# Variants of a minibinder against a Pseudomonadota translational machinery protein

The target is a translational machinery protein from Pseudomonadota, possibly a single domain of it.

Target sequence: MAHRHAVVWVDHAQARVLFIDPADIEKSIIMPKEHPHLHVMSGTIGSGKAPEDQHFYHKVAQALVGVPEVLITGPGQAKLALFKHLQQHDPAVAEHVLGLESADHPTDAQLVAHARHYFKAKDQMLGI

Starting binder sequence: SNHVEVHDDDVEEVLIDMLILAEKFRKKAKRRAKAGNPIPEEEIRKFLGEMQKEFEERLLKAVKEKGLMGKFEKYRSFIRGNLKSLLEELLAL

Co-folded model of the target and the binder:
């Protein structure tokens, strides 16, 4: 029942999680907080060091539980911070990450098309 | 094993992405060997050679863009050392 593939696009403000099956796409958007009390978001969310960043990354990790193949993308430092969080706090999810890639604000359709190509290429490369 | 200090997030991303793919390949090769269907040596060498080429190209781009060419050889040696060690491990299966 669980989706086989997920691609995440993450920056300092949100994570777009797209679950990809051959015929279907399911989307989740995860944000650091619903009612932020901070007026300057830059650096605080992307640091990966603050408690709010850990909560954000934990929510992303929870969305990815049970997905056997995960690609993490994003335009800046948040993708690396997310992956380091997964390694430290959610190692079962981290084990299923296939890679990290830069992506400069793709549409959902662009992200899905790239992810399908990416997973096909990785499956062929690793499927020997 | 190899130790490298990385002071740039883009360079670190390249090296980490290489290590992720290397670990996935290691696990797959071990599973295949345990199942009595090992990955042929020529396919192991091809996969790791393609990895080395791809990640060295990405590394070069990142270090040029960041003005870190003075550290390129150290980072390249980290890639090559890790892939050589992996090759030796997998051929011993």
């Amino acid at each position: 029942m669980a989706h086989r593939h997920a691609v995440v696009w993450v920056d300092h403000a949100q994570a777009r999680v797209l679950f990809i099956d051959p015929a279907d796409i399911e989307k989740s958007i995860i944000m650091p907080k619903e009612h932020p009390h901070l007026h300057v978001m830059s650096g605080t969310i992307g640091s990966g060091k603050a408690p709010e960043d850990q909560h954000f990354y934990h929510k992303v990790a929870q969305a990815l539980v049970g997905v056997p193949e995960v690609l993490i993308t994003g335009p800046g430092q948040a993708k690396l911070a997310l992956f380091k969080h997964l390694q430290q706090h959610d190692p079962a999810v981290a084990e299923h990450v296939l890679g990290l890639e830069s992506a400069d604000h793709p549409t959902d359709a662009q992200l899905v098309a790239h992810a399908r190509h990416y997973f096909k290429a990785k499956d062929q490369m690793l499927g020997i | 094993s190899n130790h490298v200090e990385v002071h740039d997030d883009d360079v670190e991303e390249v090296l980490i992405d290489m290590l992720i793919l290397a670990e996935k390949f290691r696990k797959k090769a071990k599973r295949r060997a345990k199942a009595g269907n090992p990955i042929p040596e020529e396919e192991i060498r091809k996969f790791l050679g393609e990895m080395q080429k791809e990640f060295e190209e990405r590394l070069l781009k990142a270090v040029k863009e960041k003005g870190l060419m003075g550290k390129f050889e150290k980072y390249r040696s980290f890639i090559r050392g890790n892939l050589k060690s992996l090759l030796e491990e997998l051929l011993a299966l």

All structures and changes in binding described here are computed predictions, with no laboratory measurement behind them.

Round 1. E12V replaces Glu12 in the binder's first helix, which lies against target Leu80 and forms a salt bridge with target Lys84. Predicted affinity falls, so the starting design remains the template, the best design so far and the basis for the next change. The variant cannot be placed reliably on the target. Valine is short and uncharged, which makes loss of the pairing with Lys84 a likely cause.

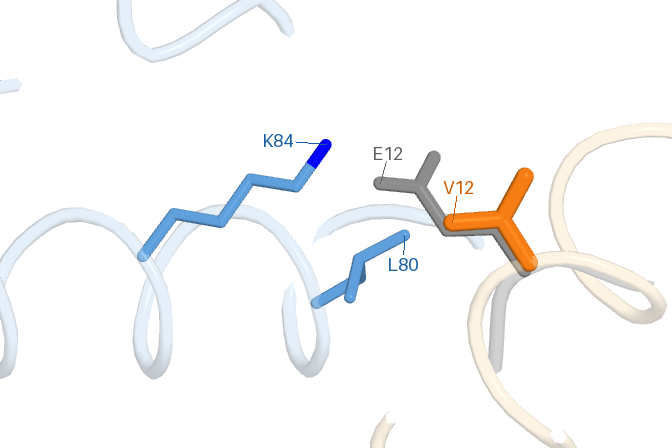
E12V laid onto the template's pose beside target Leu80 and Lys84, with the old side chain gray, the new one orange and target residues blue. Dashes in these pictures mark polar contacts in a single prediction; some don't hold up in repeat predictions, and the text doesn't count them.

Round 2. D9M puts methionine in place of binder Asp9, which touches target Gln77 from early in the first helix. Predicted affinity is about the same, and the template stands. Met9 makes no lasting contact with the target, suggesting that the aspartate contributes little and that a long, flexible side chain finds nothing more to hold.

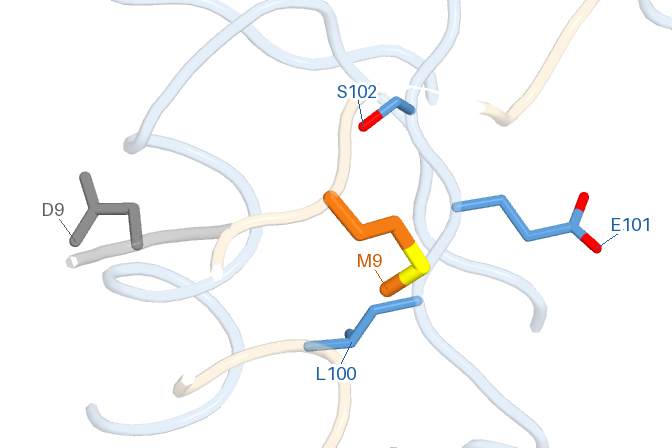
D9M, with the template laid onto the variant's pose and target Leu100, Glu101 and Ser102 drawn.

Round 3. E13D shortens binder Glu13, a first-helix residue that rests against target Lys79 and Leu100 and forms a salt bridge with the lysine. The change lowers predicted affinity and is dropped. No dependable bound arrangement emerges. Keeping the charge is evidently not enough, and aspartate may hold its carboxylate where it is harder to hydrate, close to the helix and to nonpolar Leu100.

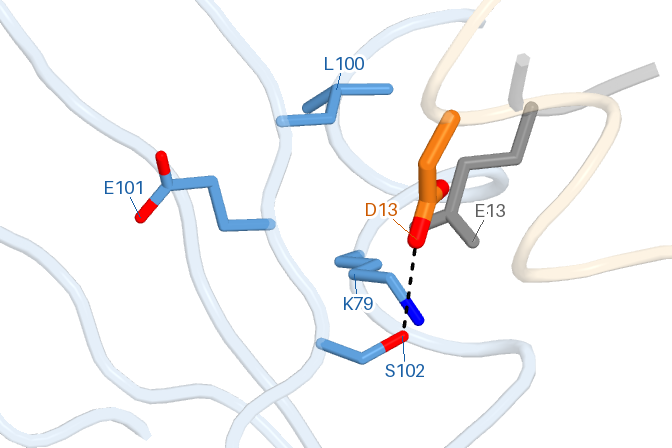
E13D with target Lys79, Leu100, Glu101 and Ser102.

Round 4. E43M alters the binder's second helix, where Glu43 touches the target's terminal residue, Ile128. Predicted affinity holds level, and the template keeps its glutamate. Although methionine could in principle pack against isoleucine, Met43 has no stable partner on the target. This contact at the end of the target chain probably matters little.

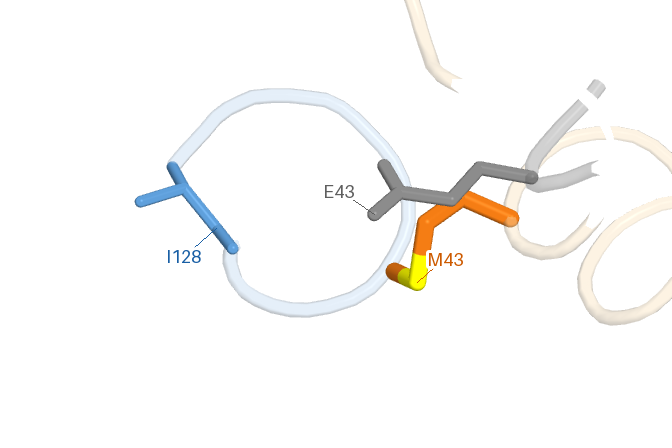
E43M with target Ile128.

Round 5. L21V trims binder Leu21, which reaches from the first helix to Lys122, Met125 and Leu126 on the target's last helix. Predicted affinity falls, and leucine stays. The variant's position on the target is uncertain. Valine is also hydrophobic, but it is shorter and branches closer to the backbone, so it probably cannot fill the same space.

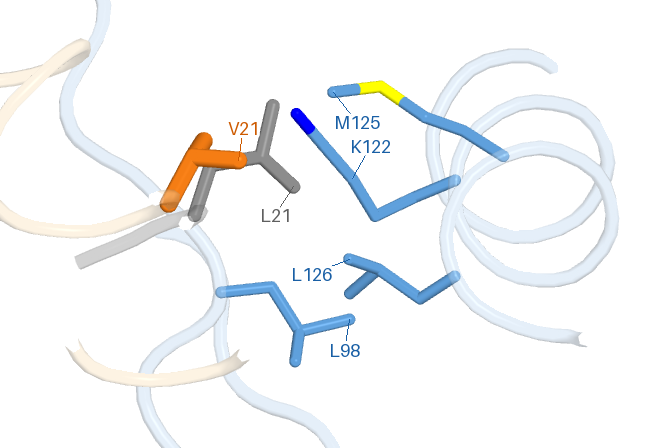
L21V with target Leu98, Lys122, Met125 and Leu126.

Round 6. K28Q removes the charge of binder Lys28, late in the first helix, which hydrogen-bonds to the backbone of target Leu126 and touches both that residue and Gly127. There is no appreciable shift in predicted affinity, and the template is retained. Gln28 keeps the hydrogen bond and the packing against Leu126, though not the Gly127 contact. A neutral donor appears to serve as well as a charged one.

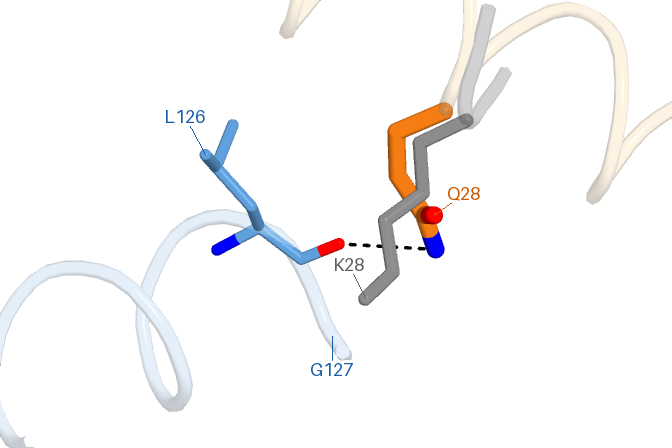
K28Q with target Leu126 and Gly127.

Round 7. I20K substitutes lysine for binder Ile20, which sits in the middle of the first helix against target Phe83 and Leu98. The variant has lower predicted affinity and is set aside. Its binding mode is unresolved, so new contacts cannot be assigned. A likely explanation is that the charged amine is costly to bury against these aromatic and aliphatic side chains.

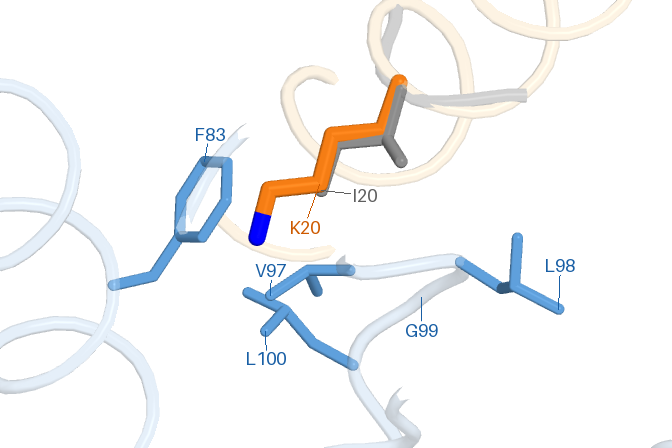
I20K laid onto the template's pose, with target Phe83, Val97, Leu98, Gly99 and Leu100.

Round 8. L21R exchanges binder Leu21, the neighbour of target Lys122, Met125 and Leu126, for arginine. Predicted affinity falls, leaving the template as it is. The complex is too uncertain to read contacts from, but arginine would bring a positive charge to a largely nonpolar patch beside Lys122. Together with L21V, this suggests that the site needs both hydrophobic character and sufficient reach.

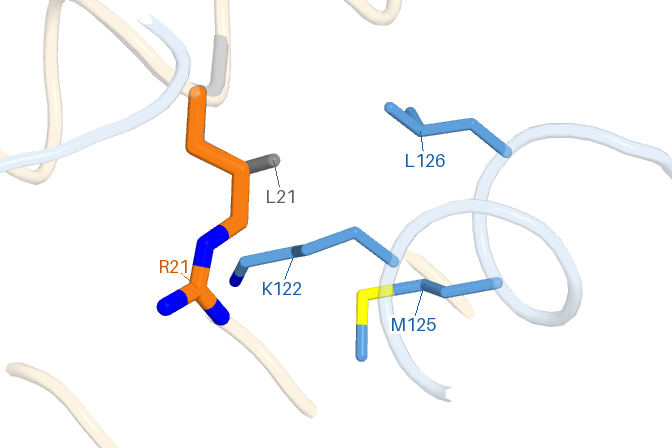
L21R laid onto the template's pose, with target Lys122, Met125 and Leu126.

Round 9. E13V places valine at binder position 13, where glutamate touches target Leu100 and pairs with target Lys79. Predicted affinity rises sharply, and the variant becomes the template. Val13 nestles among target Lys79, Leu80, Leu100 and Glu101. Elsewhere, binder Asp10 gains a hydrogen bond to target Ser102, and binder Ile16 reaches target Leu100. A compact nonpolar group seems worth more here than the salt bridge. Since the similarly short aspartate lowers predicted affinity, removing the charge probably matters more than reducing the size.

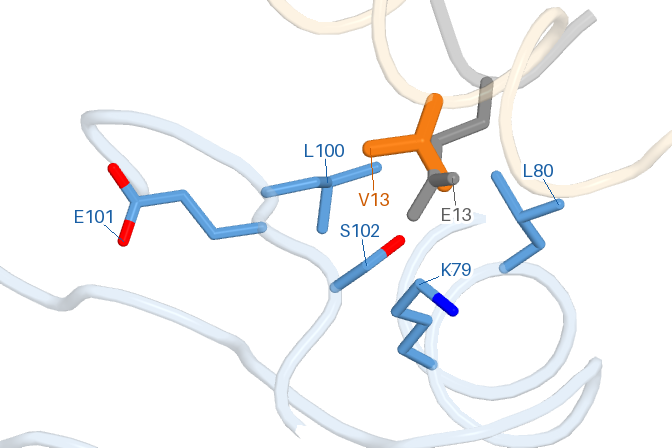
E13V with target Lys79, Leu80, Leu100, Glu101 and Ser102.

Round 10. D9E lengthens binder Asp9, which in the new template touches target Gly76 and Gln77 and hydrogen-bonds to the Gln77 backbone. Predicted affinity is essentially unchanged, and the change is not kept. Glu9 touches the same residues and still hydrogen-bonds to Gln77, though no longer to its backbone. The two acids appear interchangeable at this site.

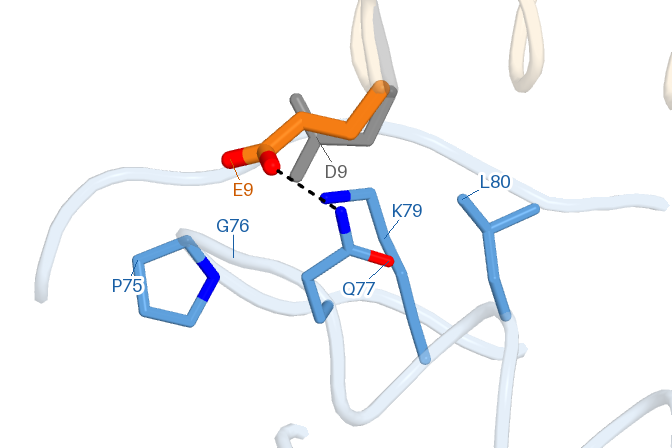
D9E with target Pro75, Gly76, Gln77, Lys79 and Leu80.

Round 11. I16E introduces an acid at binder Ile16, a first-helix residue lying against target Phe83 and Leu100. The variant roughly matches the template in predicted affinity, and isoleucine is retained. Glu16 keeps both contacts and adds target Leu80. Its methylene groups may supply the packing while the carboxylate stays within reach of water, which would explain why a charge is tolerated beside nonpolar residues.

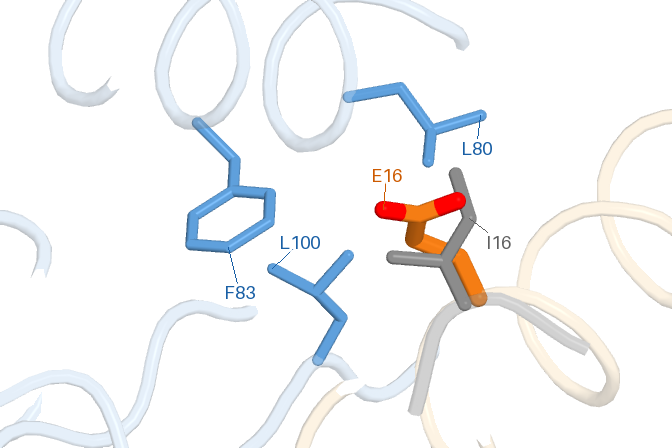
I16E with target Leu80, Phe83 and Leu100.

Round 12. D17S changes binder Asp17, which faces a target strand from the first helix, touching Gly99 and hydrogen-bonding to the backbone of Leu100. Predicted affinity rises, and the template now carries E13V+D17S. Ser17 keeps the backbone bond without the Gly99 contact. Binder Phe25 and Met51 gain contacts with target Leu126 and Met125 respectively, and binder Lys28 bonds to the backbone of target Gly127. Meanwhile binder Ile16 leaves target Leu100, and binder Ile20 leaves target Gly99. A small neutral hydroxyl is probably easier to bury than a carboxylate, and may let the binder settle toward the target's last helix.

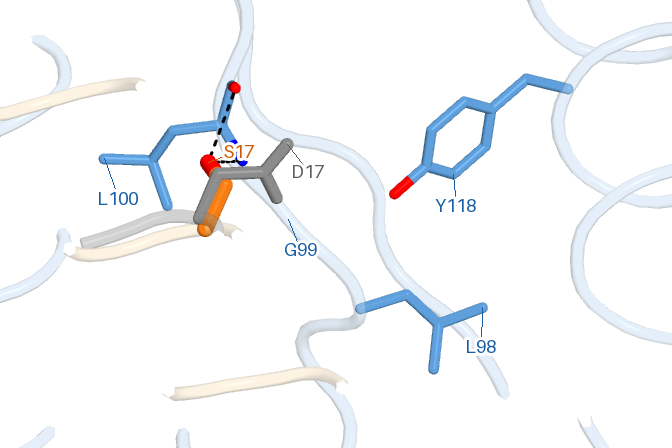
D17S with target Leu98, Gly99, Leu100 and Tyr118.

Round 13. F47V removes the ring of binder Phe47, which meets target Met125 and Leu126 from the second helix. Predicted affinity hardly moves, so the template is unaltered. Val47 touches only Met125, while binder Lys28 now leans on target Leu126. The ring seems dispensable, perhaps because other binder residues cover the same patch.

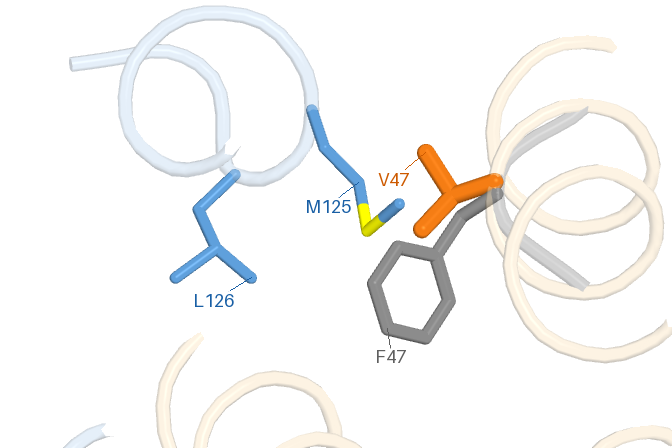
F47V with target Met125 and Leu126.

Round 14. R58L replaces binder Arg58, a second-helix residue that hydrogen-bonds to the backbone of target Leu100. The result is a fall in predicted affinity, and arginine stays. Leu58 has no consistent contact with the target, and the bond from binder Lys28 to target Gly127 also disappears. Leucine has neither the length nor the donor groups to engage the strand backbone, which probably accounts for the loss.

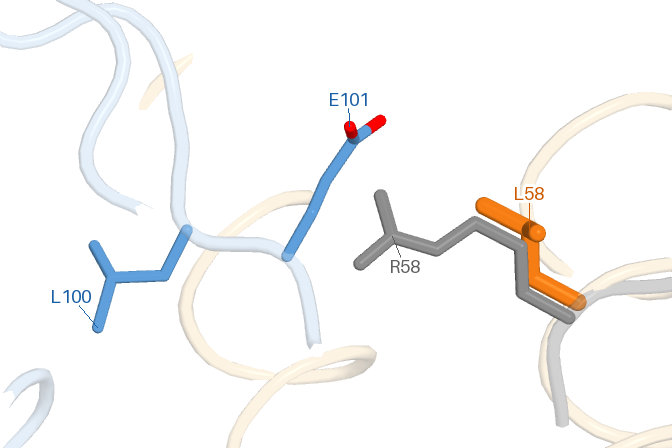
R58L with target Leu100 and Glu101.

Round 15. D9P puts proline at binder position 9, where aspartate now touches only target Gln77. Predicted affinity rises, and the change joins the template. Pro9 lies against target Gly76 and Gln77, and neighbouring binder Asp10 gains a salt bridge with target Lys79 and packing against target Ser102. The bond from binder Lys28 to target Gly127 is lost. Proline often disrupts helices but is well accommodated near their start. As neither methionine nor glutamate helps in earlier templates, the benefit may come from the rigid ring steadying this turn and positioning Asp10.

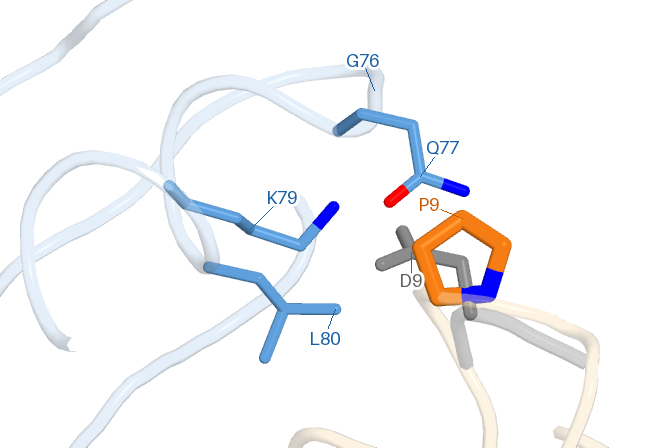
D9P with target Gly76, Gln77, Lys79 and Leu80.

Round 16. K28W substitutes tryptophan for binder Lys28, whose contact in this template is a hydrogen bond to the backbone of target Leu126. Predicted affinity falls steeply, and the change is discarded. Trp28 rests on target Leu126 and Gly127 without that bond. At the other end of the helix, binder Pro9 loses target Gly76, and binder Asp10 loses its salt bridge to target Lys79 and its hydrogen bond to target Ser102. Binder Glu54 also comes close to the like-charged target Glu101. The bulky ring may shift the whole binder, a disturbance that slender lysine and glutamine would avoid.

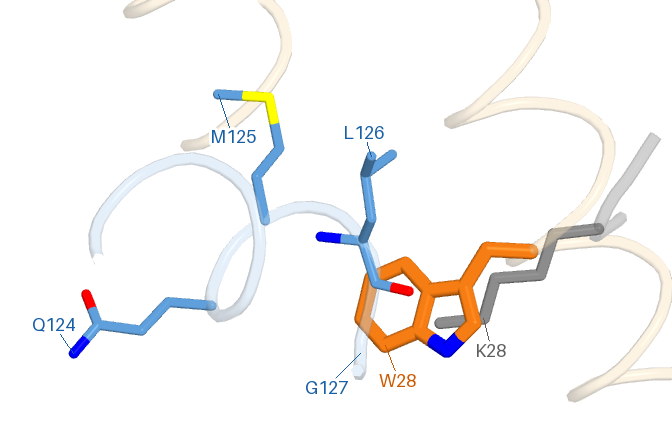
K28W with target Gln124, Met125, Leu126 and Gly127.

Round 17. E54W replaces binder Glu54, which forms a salt bridge from the second helix to target Lys122. Predicted affinity stays about level, and the template is kept. Trp54 spreads across target Tyr118, Ala121, Lys122 and Met125. However, binder Glu12 loses its salt bridge to target Lys84, binder Leu21 its contact with target Met125, and binder Arg58 its bond to target Leu100. The new packing and these losses may roughly cancel.

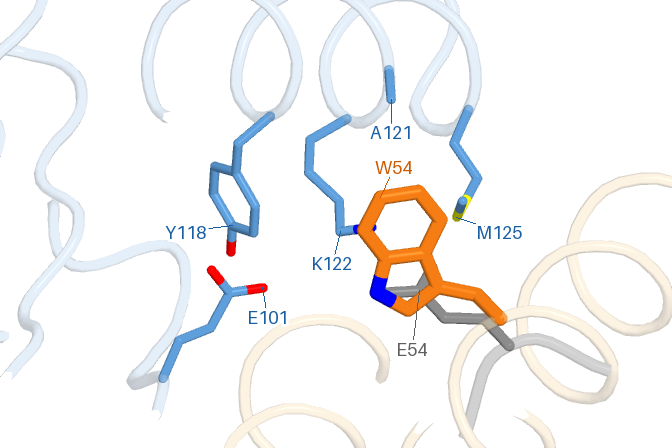
E54W with target Glu101, Tyr118, Ala121, Lys122 and Met125.

The highest-ranked design of the series is D9P+E13V+D17S. Its predicted affinity is far above that of the starting design, and its interface is modelled with confidence.

Final binder sequence: SNHVEVHDPDVEVVLISMLILAEKFRKKAKRRAKAGNPIPEEEIRKFLGEMQKEFEERLLKAVKEKGLMGKFEKYRSFIRGNLKSLLEELLAL

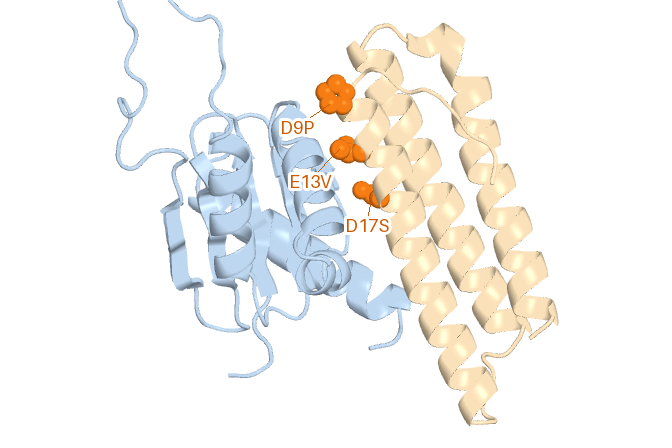
The whole final complex, with the target pale blue, the binder pale orange and the side chains that differ from the start as orange spheres.

Against this target, the predictions favor a first helix with closely fitting nonpolar side chains at binder positions 13, 20 and 21. Val13 sits by target Leu80 and Leu100, Ile20 against target Phe83, Val97 and Leu98, and Leu21 against target Lys122, Met125 and Leu126. Near the start of that helix, proline is preferred at position 9, facing target Gly76 and Gln77.

They also favor polar side chains that reach the target's backbone: a small neutral serine at binder position 17 and a long arginine at 58 for target Leu100, and a slender donor such as lysine or glutamine at 28 for target Leu126. Binder Asp10 and Glu12 complement target Lys79 and Lys84, although only Glu12 is tested directly. Binder positions 16, 43, 47 and 54 each tolerate the one alternative tried, with no predicted gain.

The predictions disfavor an acid at binder position 13 or 17, a positive charge at 20 or 21, a shortened side chain at 21 and a bulky aromatic at 28. They likewise weigh against trading Glu12 or Arg58 for a shorter nonpolar residue.